# Nanobody Recognition of a Loop-Rich Rib/alpha-like Domain

The target is a Rib/alpha-like domain-containing protein from Bacilli, and the binder is a nanobody. The site is mostly loops and poses a mixed chemical problem. Phe11 offers a hydrophobic surface, and Gly12 and Gly13 have no side chains to grip, so a binder must use their backbone or lie flat against them. Lys14 and Arg75 are positively charged, while Asp16, Asp35 and Asp42 are negatively charged. A good binder must satisfy all of these at once.

Every structure and every binding outcome below was computed; none was measured in a laboratory.

Target sequence: TPNVEDETVDFGGKVDLTDNVTNLGDLPSGTTVTDVTKTPIDTTQPGDYTGTIEVTYPDGSKETIDVPVHVVDNR

Starting binder sequence: QVQLVESGGGLVQAGGSLRLSCAASGFTIDYSVVHWYRQAPGKEREWVAAINVLYGTIHYADSVKGRFTISRDNAKNTVYLQMNSLKPEDTAVYYCNVDDAEYGSPSADYWGQGTQVTVSA

Numbering runs sequentially along each chain, so binder positions do not follow an antibody numbering scheme. "The reference" means the best-ranked design so far, beginning with the starting binder. Each variant was built on the reference and compared with it.

## Ala101Gln with Glu102Arg

Both positions lie in the binder's CDR3, and neither original side chain had a steady target contact. Scoring of the pair against the target placed it above the reference, a predicted gain, and both swaps were carried forward. Gln101 hydrogen-bonded to the backbone of target Gly12 and Gly13, while Arg102 used its own backbone to reach Lys14. Nearby, Tyr103 gained contacts with Asp35, and Ser105 a hydrogen bond to Lys14. A polar Gln side chain probably suits the exposed glycine backbone, but the pair was tested together, so neither swap earns sole credit.

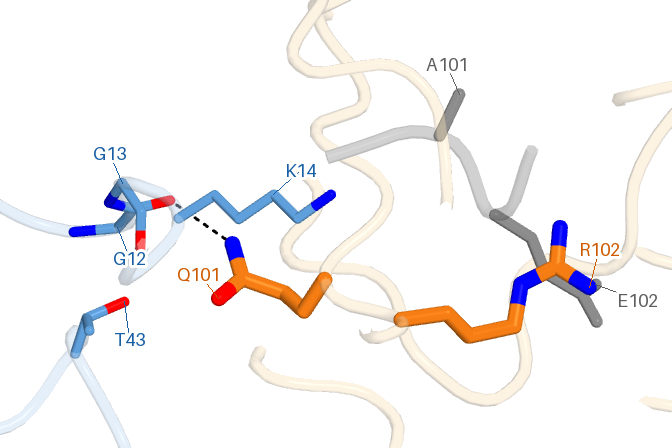
Close-up of Ala101Gln and Glu102Arg, with old side chains in gray, new ones in orange, and target residues including Gly12, Gly13 and Lys14 in blue. Here and below, any dashes link polar atoms that lie close in one sampled model; the text follows the consensus of the predictions, so the two can differ.

## Thr57Lys

Thr57, in CDR2, hydrogen-bonded to target Asp42 and lay against Gln45. With Lys here, the binder was predicted to hold the target less firmly, so Thr57 stayed in the reference. Lys57 came only loosely near Asp42, Thr44 and Gln45, although His59 gained a hydrogen bond to Thr44. Opposite charge did not secure a firm contact with Asp42, and the loss of Thr's hydrogen bond probably mattered more.

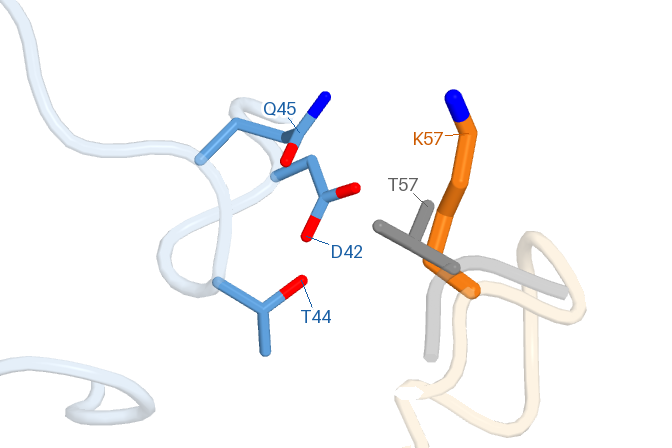
Close-up of Thr57Lys near target residues Asp42, Thr44 and Gln45.

## Tyr55Asn

Tyr55, also in CDR2, lay against target Pro40 and Asp42, and its side chain hydrogen-bonded to the backbone of Pro40. Following the swap to Asn, the binder was predicted to bind the target far less tightly, and the reference did not change. The model gave no reliable placement for this variant, so its contacts cannot explain the result. Asn is smaller and has no aromatic ring, which may be why it was a poor substitute.

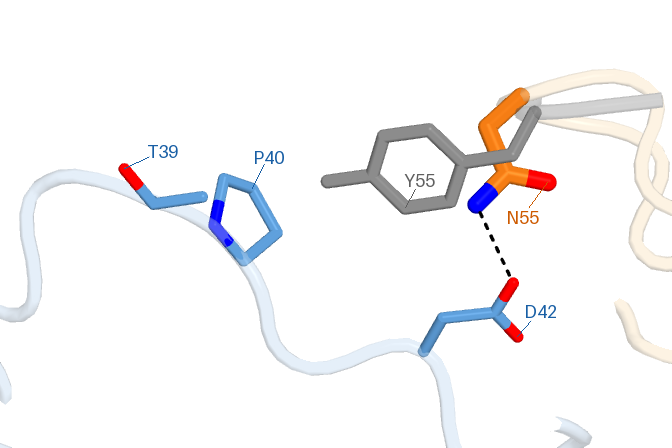
Close-up of Tyr55Asn near target residues Thr39, Pro40 and Asp42.

## Tyr103Gln

In the reference, Tyr103 of CDR3 lay against target Thr18 and Asp35 and hydrogen-bonded to the backbone of Asp35. In terms of binding the target, Gln presumably left the binder on par with the reference, by the computed ranking. Tyr103 was kept. Gln103 still rested against Asp35 but lost the other contacts, which suggests that the aromatic ring was not essential here.

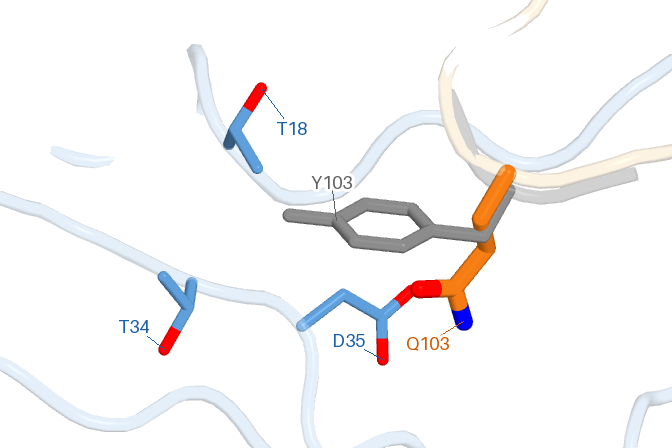
Close-up of Tyr103Gln near target residues Thr18, Thr34 and Asp35.

## Asp99Trp

Asp99, in CDR3, sat loosely near target Gly12, Gly13 and Lys14. The model said that Trp strengthened the interface with the target, and by a large margin; the swap joined the reference. Trp99 settled against Gly13 and Lys14. His35 gained a hydrogen bond to the backbone of Gly12, and Asp100 a backbone hydrogen bond to Lys14. Gln101 kept its bond to Gly13 but lost the one to Gly12, and Tyr103 lost its bond to Asp35. The likely reason for the gain is that a large aromatic side chain covers this surface better than a small acidic one.

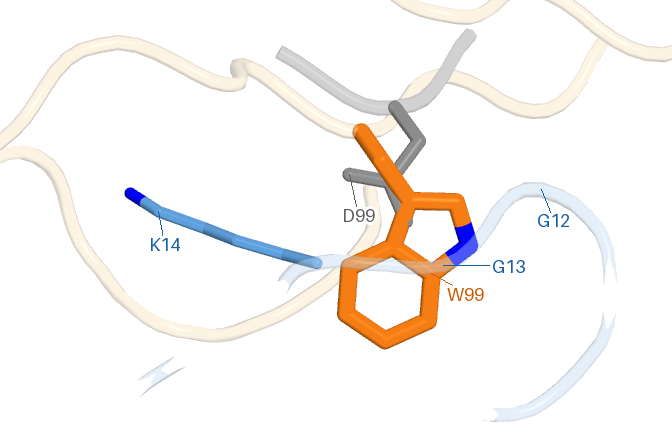
Close-up of Asp99Trp near target residues Gly12, Gly13 and Lys14.

## Asn52Trp

Asn52, in CDR2, hydrogen-bonded to target Asp42 and lay against it. Scoring of Trp at this position placed the variant far below the reference in predicted binding, so Asn52 remained. Trp52 kept both contacts with Asp42 and added Thr44, yet Tyr55 lost its hydrogen bond to the backbone of Pro40. The greater bulk may have disturbed that neighbor; the local contacts alone would not have predicted so large a drop.

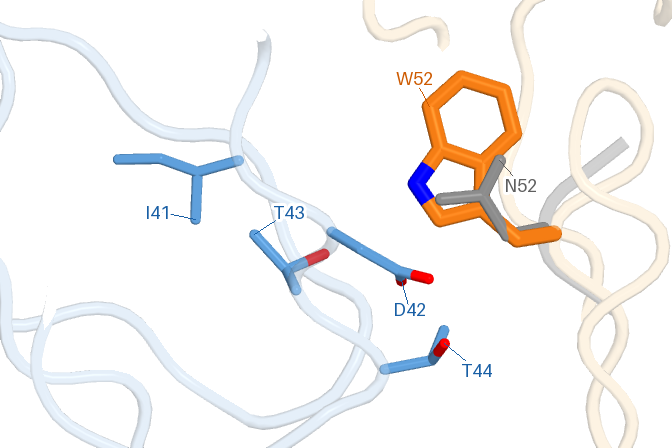
Close-up of Asn52Trp near target residues Ile41, Asp42, Thr43 and Thr44.

## His59Lys with Ser105Asp

His59, in CDR2, touched target Phe11 and Thr44 and hydrogen-bonded to Arg75 and to the backbone of Thr44. Ser105, in CDR3, hydrogen-bonded to Lys14 through both its backbone and its side chain. With both swaps, the binder was expected to hold the target less firmly, and neither was kept. Lys59 retained only Phe11, and Asp105 came only loosely near Lys14. A positive Lys close to positive Arg75 is a plausible handicap, but the two swaps cannot be separated.

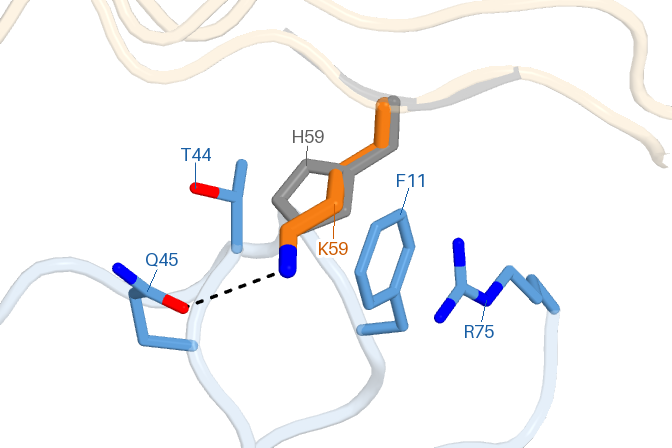
Close-up of His59Lys near target residues Phe11, Thr44, Gln45 and Arg75.

## Val33Leu with Ile58Thr

Val33, in CDR1, lay against target Gly12 and Thr44; Ile58, in CDR2, had no steady target contact. Following this pair of swaps, the binder was predicted to bind the target far less tightly, and the reference stood. Leu33 touched Gly12 and Gly13 but not Thr44, and Thr58 still made no steady contact. His59 also lost its hydrogen bond to Arg75. Leu's larger size may have upset the local fit, though Ile58Thr could have contributed.

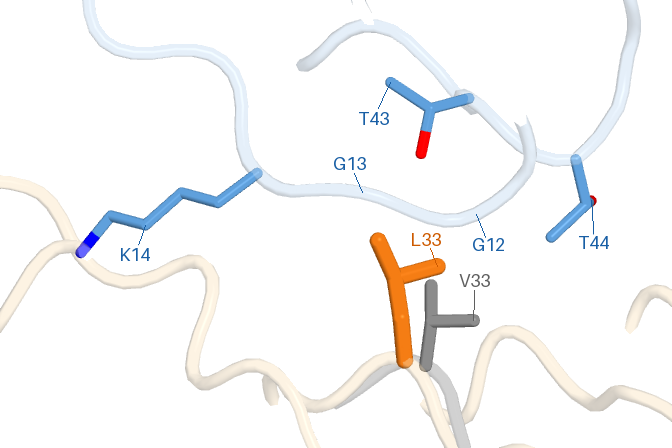
Close-up of Val33Leu near target residues Gly12, Gly13, Lys14, Thr43 and Thr44.

## Asn52Thr with His59Tyr

This variant changed two CDR2 contacts: Asn52 with target Asp42, and His59 with Phe11, Thr44 and Arg75. In terms of binding the target, the pair presumably made the binder far inferior to the reference, according to the prediction. Both original residues stayed. No trustworthy placement emerged, so the contacts offer no explanation, and the two effects remain entangled.

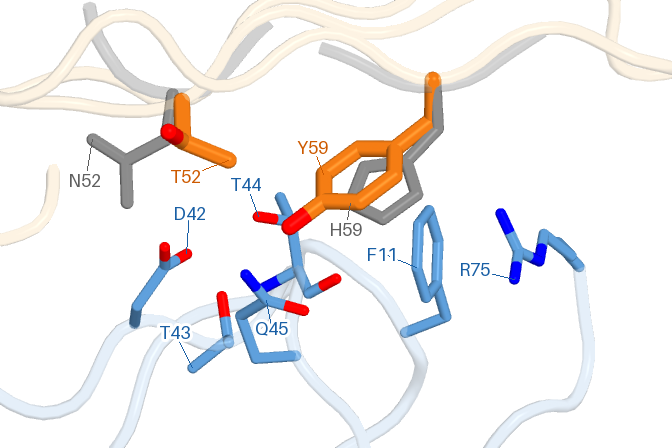
Close-up of Asn52Thr and His59Tyr laid onto the earlier design's pose, near target residues including Phe11, Asp42, Thr44 and Arg75.

## His35Leu with Asp100Tyr

His35, in CDR1, lay against target Phe11 and Gly12 and hydrogen-bonded to the backbone of Gly12. Asp100, in CDR3, reached Lys14 through its backbone. The model said that this pair greatly weakened the interface with the target, and it was not adopted. Leu35 kept only Phe11, and Tyr100 had no steady contact. Leu cannot replace the side-chain hydrogen bond of His, a probable part of the loss, but the pairing hides each swap's share.

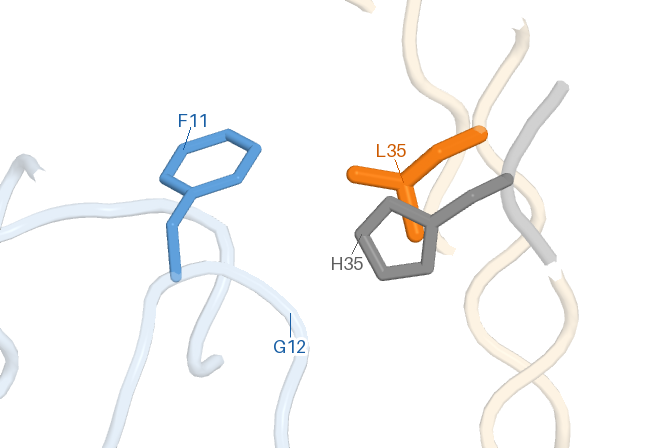
Close-up of His35Leu near target residues Phe11 and Gly12.

## Trp99Tyr

Trp99 lay against target Gly13 and Lys14. Scoring of Tyr at this position placed the variant level with the reference in predicted binding, and Trp99 was retained. Tyr99 lay against Gly12, Gly13 and Lys14, while Ser107 lost its contact with Asp16. Both residues are large and aromatic, which probably explains why they were interchangeable here.

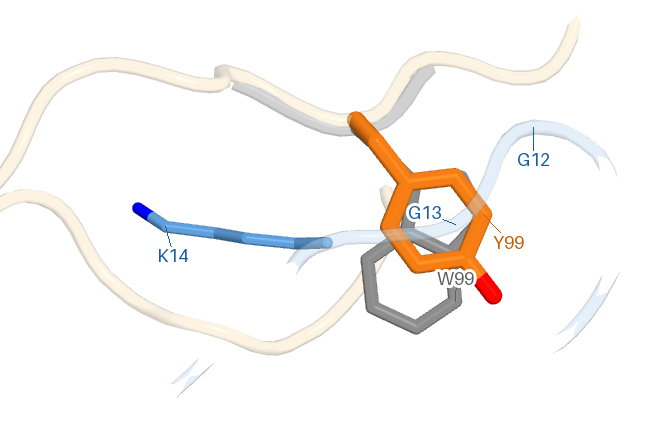
Close-up of Trp99Tyr near target residues Gly12, Gly13 and Lys14.

## Arg102Glu with Ser105Asp

Arg102 used its backbone to hydrogen-bond to target Lys14, and Ser105 used both backbone and side chain to do the same. With both swaps, the binder was predicted to hold the target far less firmly, and the reference was unchanged. Neither new residue made a steady contact, and Ser107 lost its contacts with Asp16. Adding negative charge near Lys14 evidently did not guarantee a salt bridge in the model; which swap did more harm is unknown.

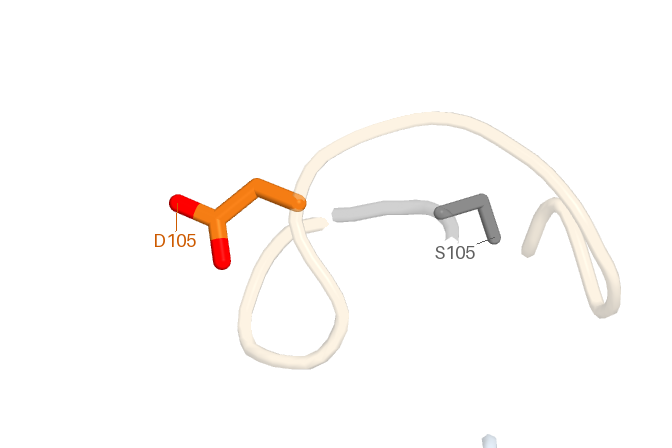
Close-up of Ser105Asp, with no target residue close enough to be drawn.

## His35Arg with Ser105Thr

His35 again contributed its contacts with target Phe11 and Gly12, and Ser105 its hydrogen bonds to Lys14. Following these swaps, the binder was predicted to bind the target far less tightly, so both originals were kept. Arg35 lay against Gly12 and hydrogen-bonded to the backbone of Phe11, but Thr105 had no steady contact. Bonds from His59, Asp100 and Gln101 also disappeared. Arg's larger size and charge may have fitted poorly, though Ser105Thr is an equally possible culprit.

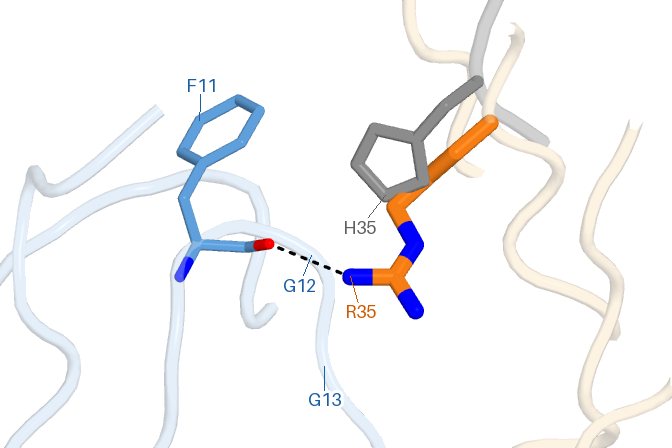
Close-up of His35Arg near target residues Phe11, Gly12 and Gly13.

## Tyr55Asp with Asp100Asn

Tyr55 contacted target Pro40 and Asp42, while Asp100 offered Lys14 a backbone hydrogen bond. In terms of binding the target, this pair presumably made the binder inferior to the reference, as computed, and it was set aside. The binder adopted a different pose: Asp55 came only loosely near Thr39, and Asn100 had no steady contact. Losing Tyr's aromatic ring and placing a negative charge near Asp42 may both have hurt, but the shifted pose and second swap blur the cause.

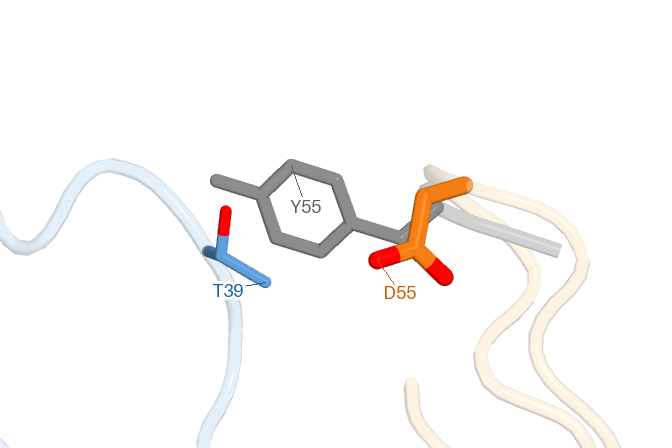
Close-up of Tyr55Asp near target residue Thr39.

## Gln101Ala

This swap tested Gln101 alone; its side chain hydrogen-bonded to the backbone of target Gly13. The model said that Ala greatly weakened the interface with the target, and Gln101 stayed. Ala101 came only loosely near Lys14. Leu54 gained contact with Pro40, but Ser107 lost its packing against Asp16. Ala has no polar side chain with which to replace the lost hydrogen bond, a likely reason for the drop.

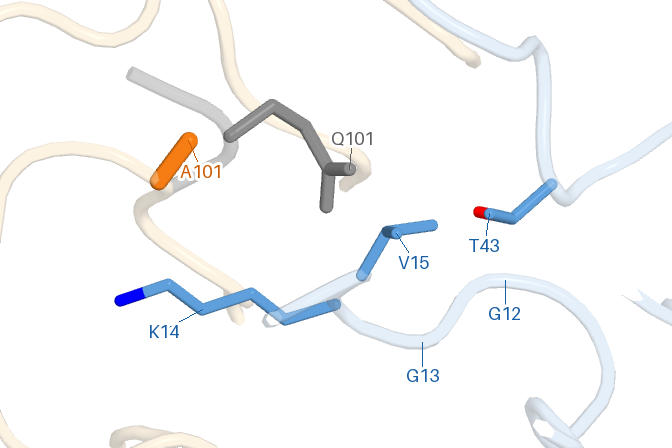
Close-up of Gln101Ala near target residues including Gly12, Gly13 and Lys14.

## Ser105Glu

Here Ser105, with its backbone and side-chain hydrogen bonds to target Lys14, was changed alone. Scoring of Glu placed the variant level with the reference in predicted binding, and Ser105 was kept. Glu105 preserved the backbone hydrogen bond but not the side-chain one. Keeping the backbone contact may have been enough to tolerate the larger, acidic residue.

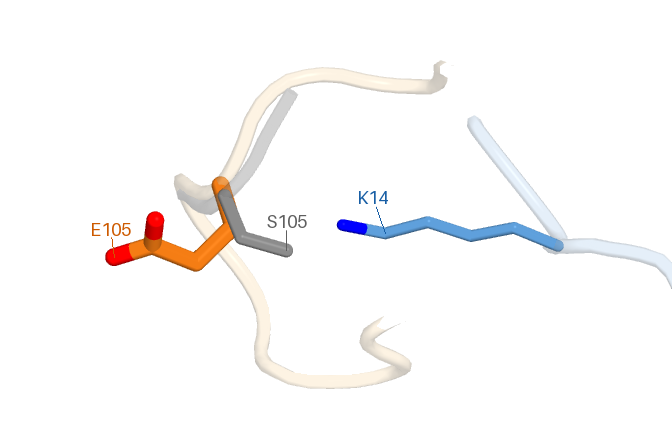
Close-up of Ser105Glu near target residue Lys14.

## Asp100Leu

Asp100 met target Lys14 through a backbone hydrogen bond. With Leu, the binder was predicted to hold the target less firmly, and Asp100 remained. Leu100 came only loosely near Lys14, without that bond, and His59 lost its bond to Arg75. A hydrophobic side chain probably suits this polar, charged surroundings poorly.

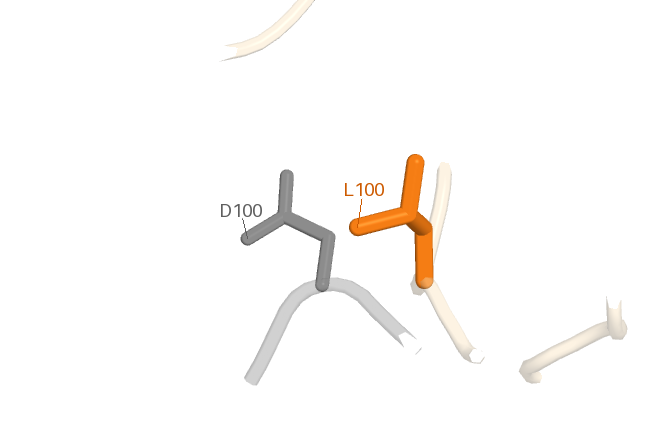
Close-up of Asp100Leu, with no target residue close enough to be drawn.

## The best design and its lessons

The overall best design was the starting binder with Asp99Trp, Ala101Gln and Glu102Arg. It was predicted to bind far better than the start, with moderate confidence in its modeled interface.

Final binder sequence: QVQLVESGGGLVQAGGSLRLSCAASGFTIDYSVVHWYRQAPGKEREWVAAINVLYGTIHYADSVKGRFTISRDNAKNTVYLQMNSLKPEDTAVYYCNVWDQRYGSPSADYWGQGTQVTVSA

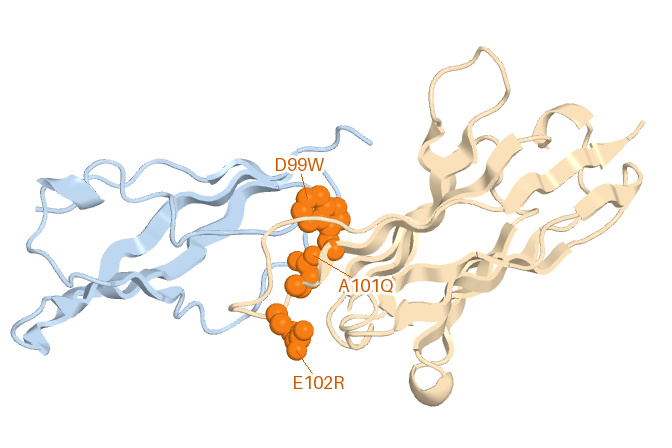
The whole final complex, with the target in pale blue, the binder in pale orange, and side chains that differ from the start as orange spheres.

The predictions favored a large aromatic residue at binder position 99, where Trp and Tyr performed alike against target Gly13 and Lys14. They favored Gln over Ala at 101, where a polar side chain can reach the glycine backbone. Arg102 arrived with Gln101, so its own benefit is unproven.

In CDR2, the predictions favored Tyr55 against Pro40 and Asp42, a compact Thr57, and Asn rather than bulky Trp at 52. His59 and, in CDR1, His35 and Val33 appeared valuable, but their replacements were tested only in pairs. Asp100 was preferred to Leu, although its recorded contact came from the backbone.

Two positions looked more forgiving: 103 accepted Gln, and 105 accepted Glu. Asp and Thr at 105 appeared only in losing pairs, so their separate effects remain open. The broader caution is against relying on charge alone: neither Lys57 near Asp42 nor acidic residues near Lys14 formed a secure side-chain contact in these models. For this target, the predictions favored aromatic cover, well-placed polar groups and preserved backbone hydrogen bonds.